The target is a bacterial toxin of the HicA family, part of a type II toxin-antitoxin system. The site considered here is made up of helical surface and nearby loop residues, including the N-terminus.

Target sequence: MVPNTKHGLKKLETLAKELGYTVRYEKGNFQSGYCLVESRKVAIINKFFDTEARVTCLLDILSQYRTPEAEPQLSPPSEKLWEKLKPFLGIRDPEEE

The binder is an antibody Fv with a heavy chain (HC) and a light chain (LC).

Starting sequences: VH: QVQLQESGPGLVKPSETLSLTCTVSGFSVSDYDNHWVRQAPGKGLEWLGVIEKDGATDYNTPFTSRLTISVDTSKNQFSLKLSSVTAADTAVYYCARAGQRALDHWGQGTLVTVSS VL: EIVLTQSPDFQSVTPKEKVTITCRASQSVLLGLHWYQQKPDQSPKLLIKHFNTLESGIPSRFSGSGSGTDFTLTINSLEAEDAATYYCQQLLHAPSTFGQGTKLEIK

The two are predicted to dock like this:
Amino acid sequence: MVPNTKHGLKKLETLAKELGYTVRYEKGNFQSGYCLVESRKVAIINKFFDTEARVTCLLDILSQYRTPEAEPQLSPPSEKLWEKLKPFLGIRDPEEE
Amino acid sequence: QVQLQESGPGLVKPSETLSLTCTVSGFSVSDYDNHWVRQAPGKGLEWLGVIEKDGATDYNTPFTSRLTISVDTSKNQFSLKLSSVTAADTAVYYCARAGQRALDHWGQGTLVTVSS
Amino acid sequence: EIVLTQSPDFQSVTPKEKVTITCRASQSVLLGLHWYQQKPDQSPKLLIKHFNTLESGIPSRFSGSGSGTDFTLTINSLEAEDAATYYCQQLLHAPSTFGQGTKLEIK
Repeated sequence: MVPNTKHGLKKLETLAKELGYTVRYEKGNFQSGYCLVESRKVAIINKFFDTEARVTCLLDILSQYRTPEAEPQLSPPSEKLWEKLKPFLGIRDPEEE
Repeated sequence: QVQLQESGPGLVKPSETLSLTCTVSGFSVSDYDNHWVRQAPGKGLEWLGVIEKDGATDYNTPFTSRLTISVDTSKNQFSLKLSSVTAADTAVYYCARAGQRALDHWGQGTLVTVSS
Repeated sequence: EIVLTQSPDFQSVTPKEKVTITCRASQSVLLGLHWYQQKPDQSPKLLIKHFNTLESGIPSRFSGSGSGTDFTLTINSLEAEDAATYYCQQLLHAPSTFGQGTKLEIK
């Protein structure tokens, strides 16, 4: 399960990085609390958000992930986390389409 | 056919340890996340904790010091131990399996009464 | 911890009417909201997983909808056998939490 803790947040940040995202924390007036440049996989999250709000933003960013034909190599911890998250995020493998 | 069955003593004395076993069939206990949920008489459902297929556990906050969930893969079982029980721990205890991260199969439940 | 608040707590309903039960989460649970039915002296039974996916063997009169924090279970034409208590659950974040339950009775 995904904890709403600093440790859980760090695991999500690591997973996002391994999936190709650059995650940055900056001030900004973002309507969703973050800004995602999808073509470059750059995610900017409001730096004043607490741990729970940051976790929510990262999960919403990951829900927009489109599985490429050549999937990135995930570390074992990130692979376990990603497989747990996929059903909650609505992520489908390309071959399931 | 997927089945889960709770077993253990129906009566436990205060301050002792409540110990339950869930025997599963139709799937391997090591292939799914397995949960314990309880329901006090006339009350709602309360999630107690999970043992995930990789052996990781998460416990509900009030129980972190008293609850242990474990698995015995060779017997196809998982178990609950809740220490230092009081009358507030009187409930029906359910084991359940998580399929696609929802509790898709439940045991029939076992009533445990804590009586002083 | 994520609090799930159901509405109403109790409803007495005439057969064949449409019933709507709501579940509001204190923070987003994405797609990770599930619905269960519990009849007296029985185990809970999964009805709907991931807010809108009907579990195999569940009648099509049951449906789910919603998003993020606000979810709805609908029974489109109530039958007598649907008298039960209904619970929502989020299973995304530890600790997992249930709503307080909604009891449906038949008039």

Numbering runs sequentially along each chain and follows no antibody scheme. Binder residues carry the label HC or LC, and unlabelled residues belong to the target. Each mutant is made from, and compared with, the best design so far, called the parent. All structures and effects on binding come from computer modelling, and none has been measured.

## Mutant 1: two valines in CDR-L3

What happens when LC Leu92Val and LC Pro95Val are made together?

Prediction: The pair is computed to be unfavorable, and the starting design remains the parent. One change shortens a hydrophobic side chain, and the other removes a ring that restricts the backbone. Neither parent nor mutant can be placed reliably on the target, so contacts offer no explanation.

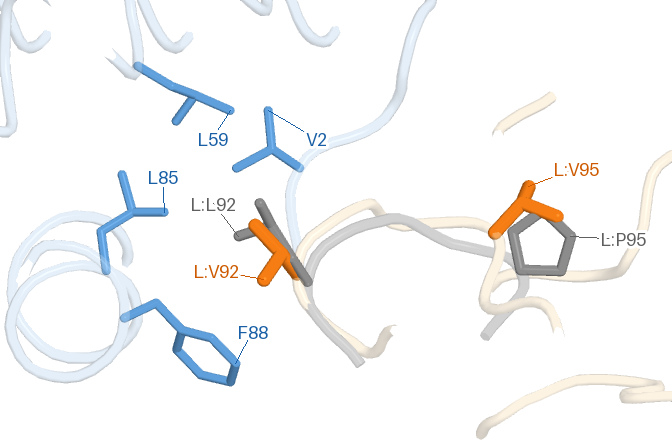
LC Leu92Val and LC Pro95Val, with old side chains in gray, new ones in orange, and target Val2, Leu59, Leu85 and Phe88 in blue. In every panel, a dashed line is a polar contact in that particular model; the text counts only contacts that most of the models share.

## Mutant 2: a ring in CDR-H2

How does HC Glu52Tyr fare?

Prediction: It is disfavored by the calculation and is set aside. The change trades a negative charge for a bulky, neutral ring. With the binding geometry uncertain before and after, either charge or size could be responsible.

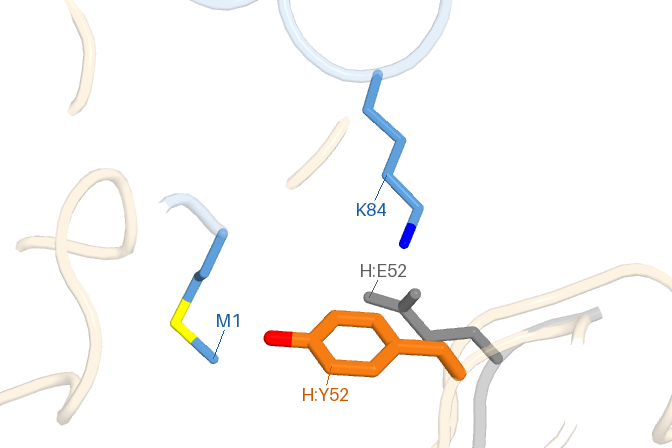
HC Glu52Tyr, shown with target Met1 and Lys84.

## Mutant 3: a change on each chain

What comes of combining HC Asp58Glu in CDR-H2 with LC Ala94Val in CDR-L3?

Prediction: The combination is computed to be unfavorable, so neither change is kept. Both enlarge a side chain while preserving its general chemistry. The complex is still poorly defined, and this mutant alone cannot separate their effects.

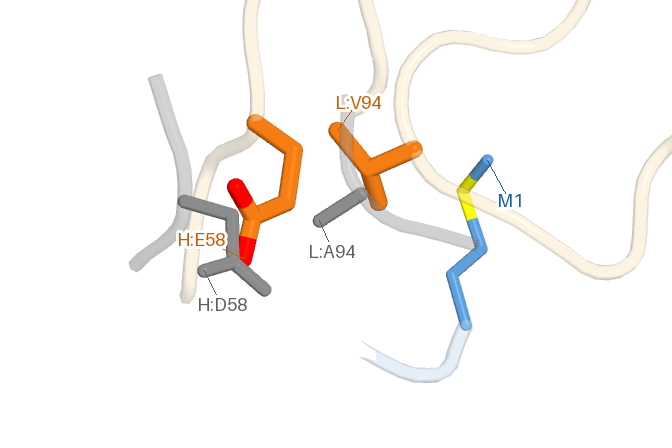
LC Ala94Val and HC Asp58Glu, shown with target Met1.

## Mutant 4: tyrosine in CDR-L3

What does LC Ala94Tyr do on its own?

Prediction: The calculation disfavors it, and alanine stays. Both mutants that enlarge LC Ala94 fall behind the parent, which may mean that room is limited here. There is no dependable model of the complex to confirm this.

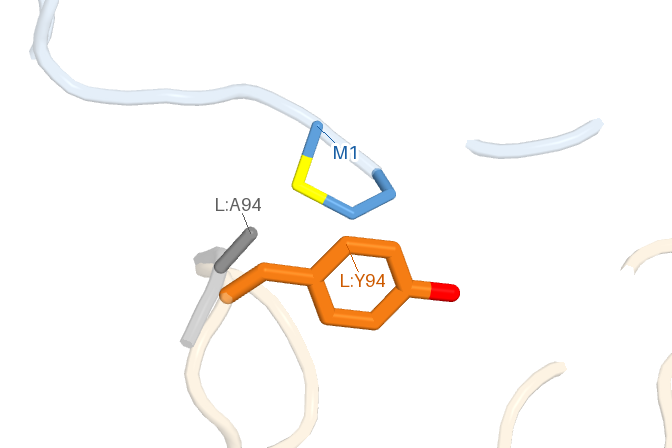
LC Ala94Tyr, drawn with target Met1.

## Mutant 5: two isoleucines

How does the design respond to LC Leu31Ile in CDR-L1 together with LC Ser96Ile in CDR-L3?

Prediction: This mutant is computed to be unfavorable and is dropped. The first change moves a side-chain branch closer to the backbone, and the second replaces a small polar group with a larger hydrophobic one. The antibody's placement remains unsettled, and the loss cannot be assigned to either.

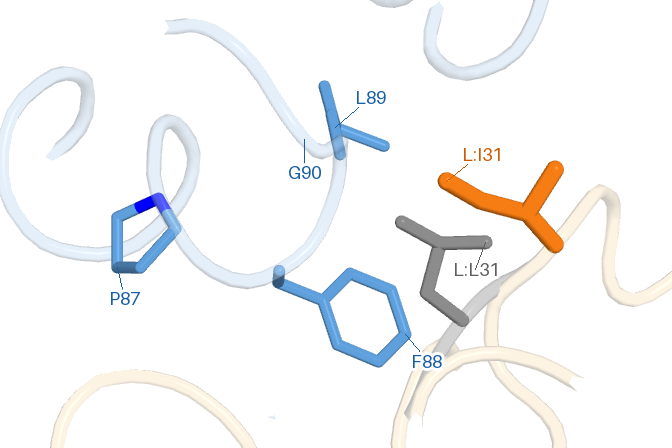
LC Leu31Ile, shown with target Pro87, Phe88, Leu89 and Gly90.

## Mutant 6: alanine for proline

What is the effect of LC Pro95Ala in CDR-L3?

Prediction: It is computed to be roughly neutral, and the parent keeps its proline. Alanine frees the backbone without adding bulk or charge. That appears tolerable, though neither version has a well-defined position on the target.

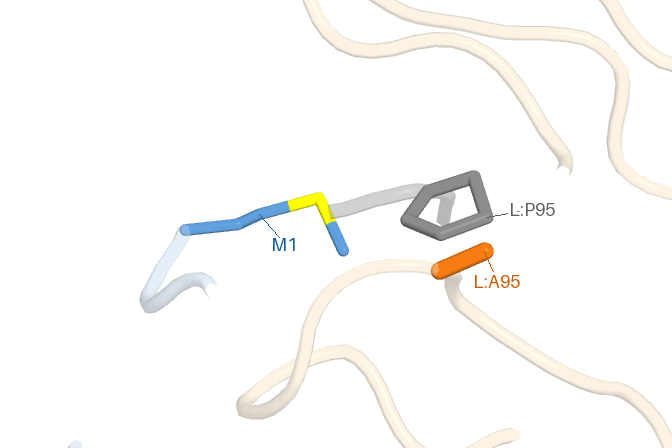
LC Pro95Ala, shown with target Met1.

## Mutant 7: a longer acid in CDR-H2

How does HC Asp58Glu behave by itself?

Prediction: The calculation finds little difference, so aspartate is retained. Glutamate carries the same charge one carbon farther out, and the binding geometry stays uncertain. The result points to LC Ala94Val, alone or through the pairing, as the likely liability in mutant 3.

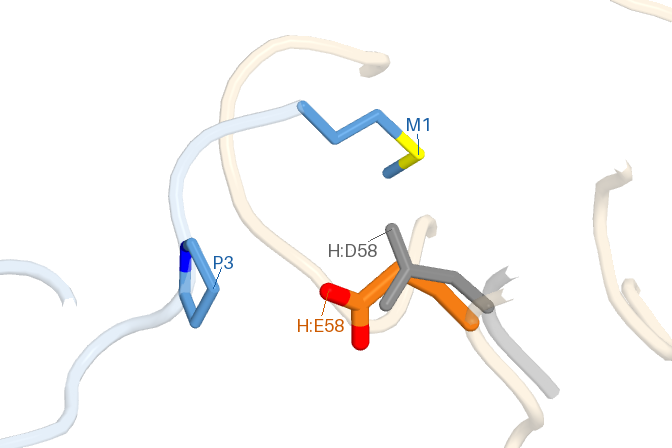
HC Asp58Glu, drawn with target Met1 and Pro3.

## Mutant 8: a ring in CDR-L1

What happens with LC Leu30Phe?

Prediction: The change is computed to be strongly favorable, and this mutant becomes the parent. The antibody now takes up a well-defined position, with LC Phe30 resting against target Leu59, Asp60 and Leu89.

These residues come from two helical stretches, and the two leucines offer a hydrophobic surface. A broad, rigid phenyl ring probably covers it more fully than leucine can, giving the loop an anchor.

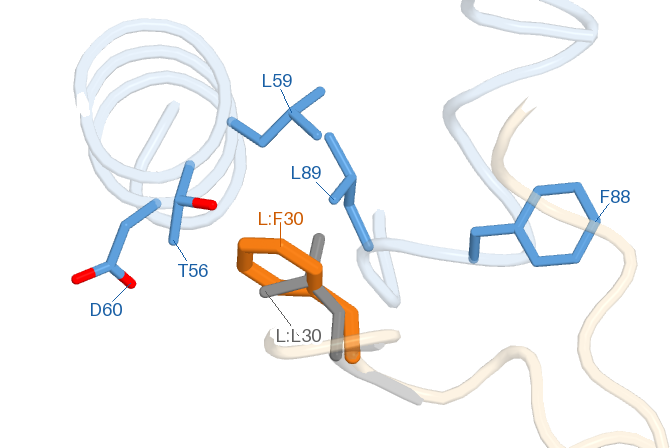
LC Leu30Phe, shown with target Thr56, Leu59, Asp60, Phe88 and Leu89.

## Mutant 9: a charge in CDR-L3

How does LC Pro95Lys fare in the new parent?

Prediction: It is strongly disfavored by the calculation, and proline stays. LC Pro95 only grazes target Met1, yet with lysine in its place the model no longer settles on a reliable complex.

Losing so light a contact hardly explains the result, and alanine is tolerated here in the starting design. The likelier problem is lysine itself, a long, positively charged side chain near the hydrophobic Met1 and the target's amino terminus.

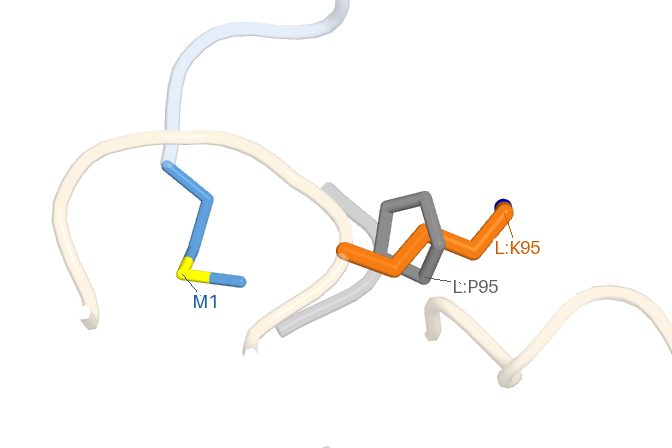
LC Pro95Lys, shown with target Met1.

## Mutant 10: one phenylalanine out, another in

What follows from LC Phe51Ala in CDR-L2 together with LC His93Phe in CDR-L3?

Prediction: The pair is favored by the calculation, and both changes pass into the parent. LC His93 lies against target Val2 and Asn4 and hydrogen-bonds to the Val2 backbone. LC Phe93 gives up that bond but keeps both neighbors and also reaches Leu59, part of the patch under LC Phe30. LC position 51 makes no lasting contact with the target as either residue.

Elsewhere, LC Leu92 gains contact with Val2, LC Gln27 loses a hydrogen bond to Thr56, and HC Arg101 comes near the similarly charged Lys84. Wider hydrophobic coverage by LC Phe93 is a plausible source of the gain, but neither change is tested alone.

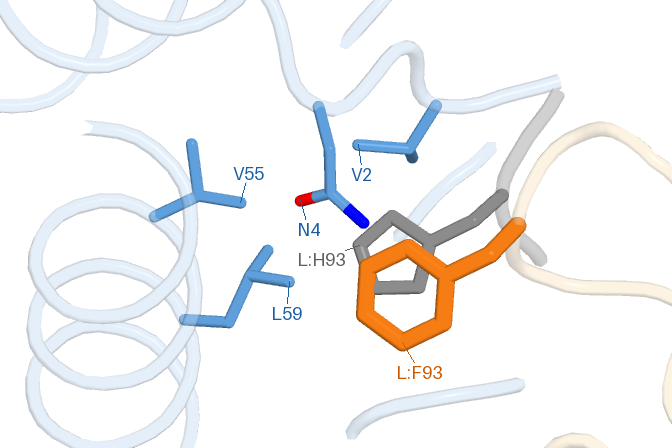
LC His93Phe, drawn with target Val2, Asn4, Val55 and Leu59.

## Mutant 11: a methyl group in CDR-L1

What does LC Gly32Ala do?

Prediction: It is computed to be unfavorable, so glycine remains. LC Gly32 just brushes target Phe88. Alanine makes fuller contact with that ring, while LC His50 loses its contact with Pro87. The methyl group may push this part of the target out of position, or the loop may need glycine's backbone freedom.

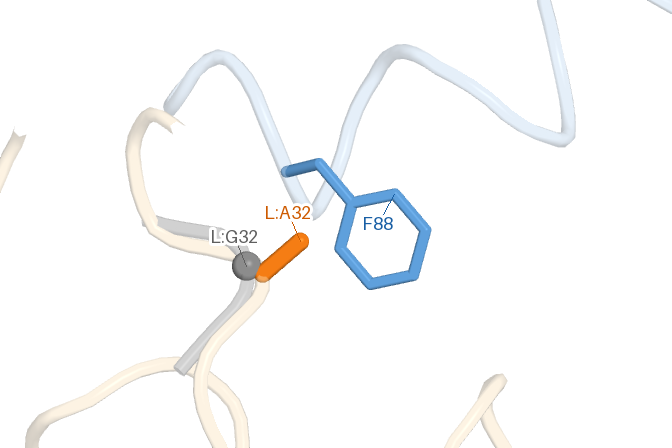
LC Gly32Ala, shown with target Phe88.

## Mutant 12: isoleucines at the interface

How do LC Phe30Ile in CDR-L1 and LC Leu91Ile in CDR-L3 fare together?

Prediction: The calculation disfavors them, and the parent is unchanged. LC Ile30 still meets target Leu59 and Leu89 but no longer reaches Asp60, and LC position 91 switches from Met1 to Phe88. HC Asp54 gains contact with Lys80 and LC Phe93 with Val55, while LC Leu92 loses its packing against Val2.

Taken with mutant 8, this fits a preference for an aromatic ring over leucine or isoleucine at LC position 30, although LC Leu91Ile may share in the cost.

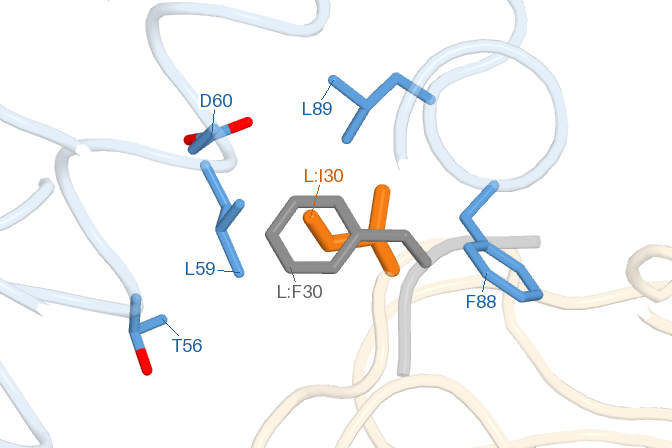
LC Phe30Ile, shown with target Thr56, Leu59, Asp60, Phe88 and Leu89.

## Mutant 13: two hydrophobic replacements

What is the effect of HC Arg101Phe in CDR-H3 combined with LC His50Ile in CDR-L2?

Prediction: The pair is computed to be about neutral and is not carried forward. HC Arg101 lies against target Lys84 and Phe88, placing two positive charges close together, whereas HC Phe101 touches Pro87 instead. LC His50 contacts both Pro87 and Phe88, but LC Ile50 keeps only Phe88.

Meanwhile, HC Asp33 forms a salt bridge with Lys84. Better electrostatics around that lysine may offset the lost packing, though the two changes cannot be weighed separately.

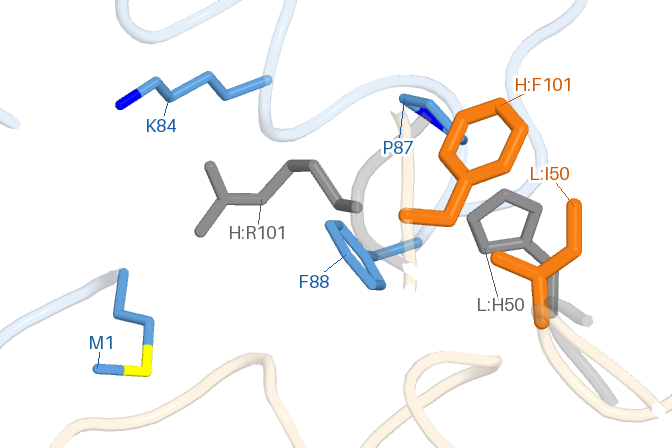
HC Arg101Phe and LC His50Ile, drawn with target Met1, Lys84, Pro87 and Phe88.

## Mutant 14: a charge in CDR-H3

How does the design respond to HC Ala98Glu?

Prediction: The change is strongly favored by the calculation and joins the parent. HC Ala98 has no consistent contact with the target, and even the glutamate only skims Lys84. The larger differences lie elsewhere: HC Asp33 gains a salt bridge with Lys84, HC Glu52 gains one with Lys80, and HC Arg101 hydrogen-bonds to the Lys84 backbone.

Some N-terminal contacts are lost, namely the hydrogen bond from HC Glu52 to the Met1 backbone and the packing of LC Leu92 against Val2 and LC Ala94 against Met1. The glutamate probably acts indirectly, perhaps by balancing the charge of HC Arg101 so that the heavy chain can settle against the two lysines.

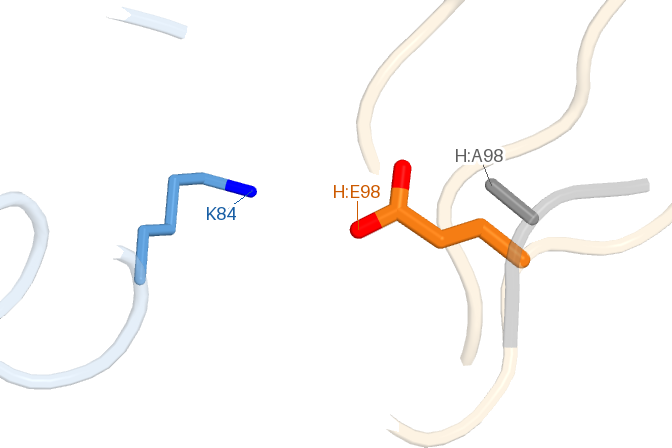
HC Ala98Glu, shown with target Lys84.

## Mutant 15: lysine for arginine

What happens with HC Arg101Lys in CDR-H3?

Prediction: It is computed to be unfavorable, and arginine is kept. Lysine still lies against target Lys84 and Phe88 but lacks the hydrogen bond to the Lys84 backbone. The salt bridge from HC Asp33 to Lys84 also disappears, as do the contacts of LC His34 and LC Leu91 with Phe88.

Since the charge is unchanged, the shape and hydrogen bonding of arginine's guanidinium group seem to matter. This may hold only alongside HC Glu98, because mutant 13 replaces the arginine at no net cost in a parent lacking that backbone bond.

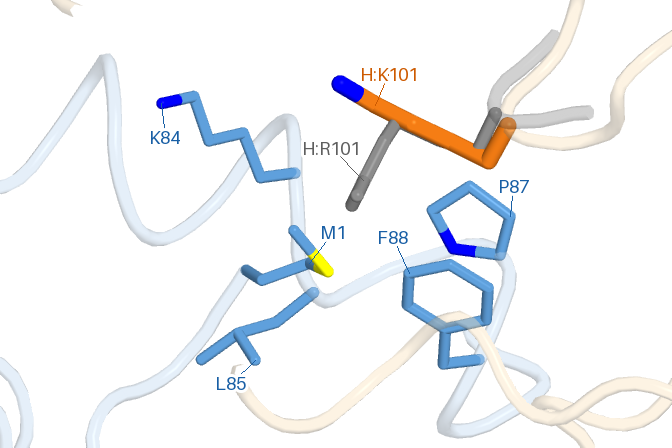
HC Arg101Lys, shown with target Met1, Lys84, Leu85, Pro87 and Phe88.

## The resulting design

Mutant 14 is the best of the series and is computed to be far more favorable than the start. It carries HC Ala98Glu, LC Leu30Phe, LC Phe51Ala and LC His93Phe, and its interface is modelled with confidence.

Final sequences: VH: QVQLQESGPGLVKPSETLSLTCTVSGFSVSDYDNHWVRQAPGKGLEWLGVIEKDGATDYNTPFTSRLTISVDTSKNQFSLKLSSVTAADTAVYYCAREGQRALDHWGQGTLVTVSS VL: EIVLTQSPDFQSVTPKEKVTITCRASQSVFLGLHWYQQKPDQSPKLLIKHANTLESGIPSRFSGSGSGTDFTLTINSLEAEDAATYYCQQLLFAPSTFGQGTKLEIK

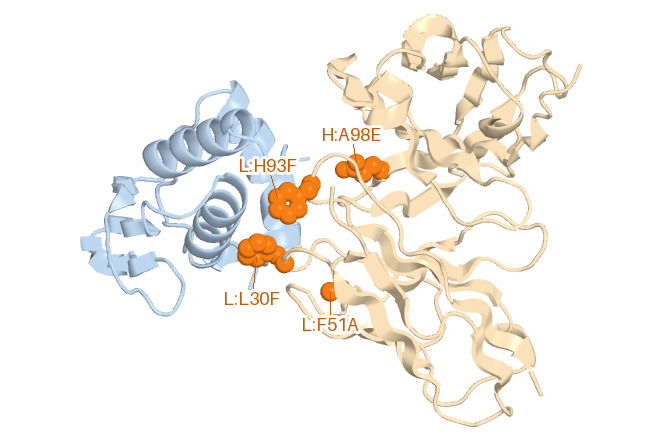
The whole final complex, with the target in pale blue, the binder in pale orange and the side chains that differ from the start as orange spheres.

## What does this target want from a binder?

The predictions favor a light chain that covers the target's hydrophobic surface. The clearest preference is for an aromatic ring at LC position 30, against Leu59, Asp60 and Leu89. LC Phe93, favored together with LC Ala51, extends the coverage over Val2, Asn4, Val55 and Leu59. Target Phe88 is surrounded by LC Leu31, LC His34, LC His50, LC Leu91 and LC Leu92, while Met1 rests against LC Leu91 and the framework residue HC Trp47. Backbone-to-backbone hydrogen bonds join LC Leu31 to Phe88, and LC Leu92 and LC Ala94 to Val2.

On the heavy chain, the predictions favor acidic side chains facing Lys80 and Lys84. HC Asp33, HC Glu52 and HC Asp54 form the salt bridges, with apparently indirect support from HC Glu98. In that setting, arginine is preferred to lysine at HC position 101.

The calculations argue against enlarging LC Gly32 or LC Ala94, replacing HC Glu52 with tyrosine and, most strongly, placing lysine at LC position 95.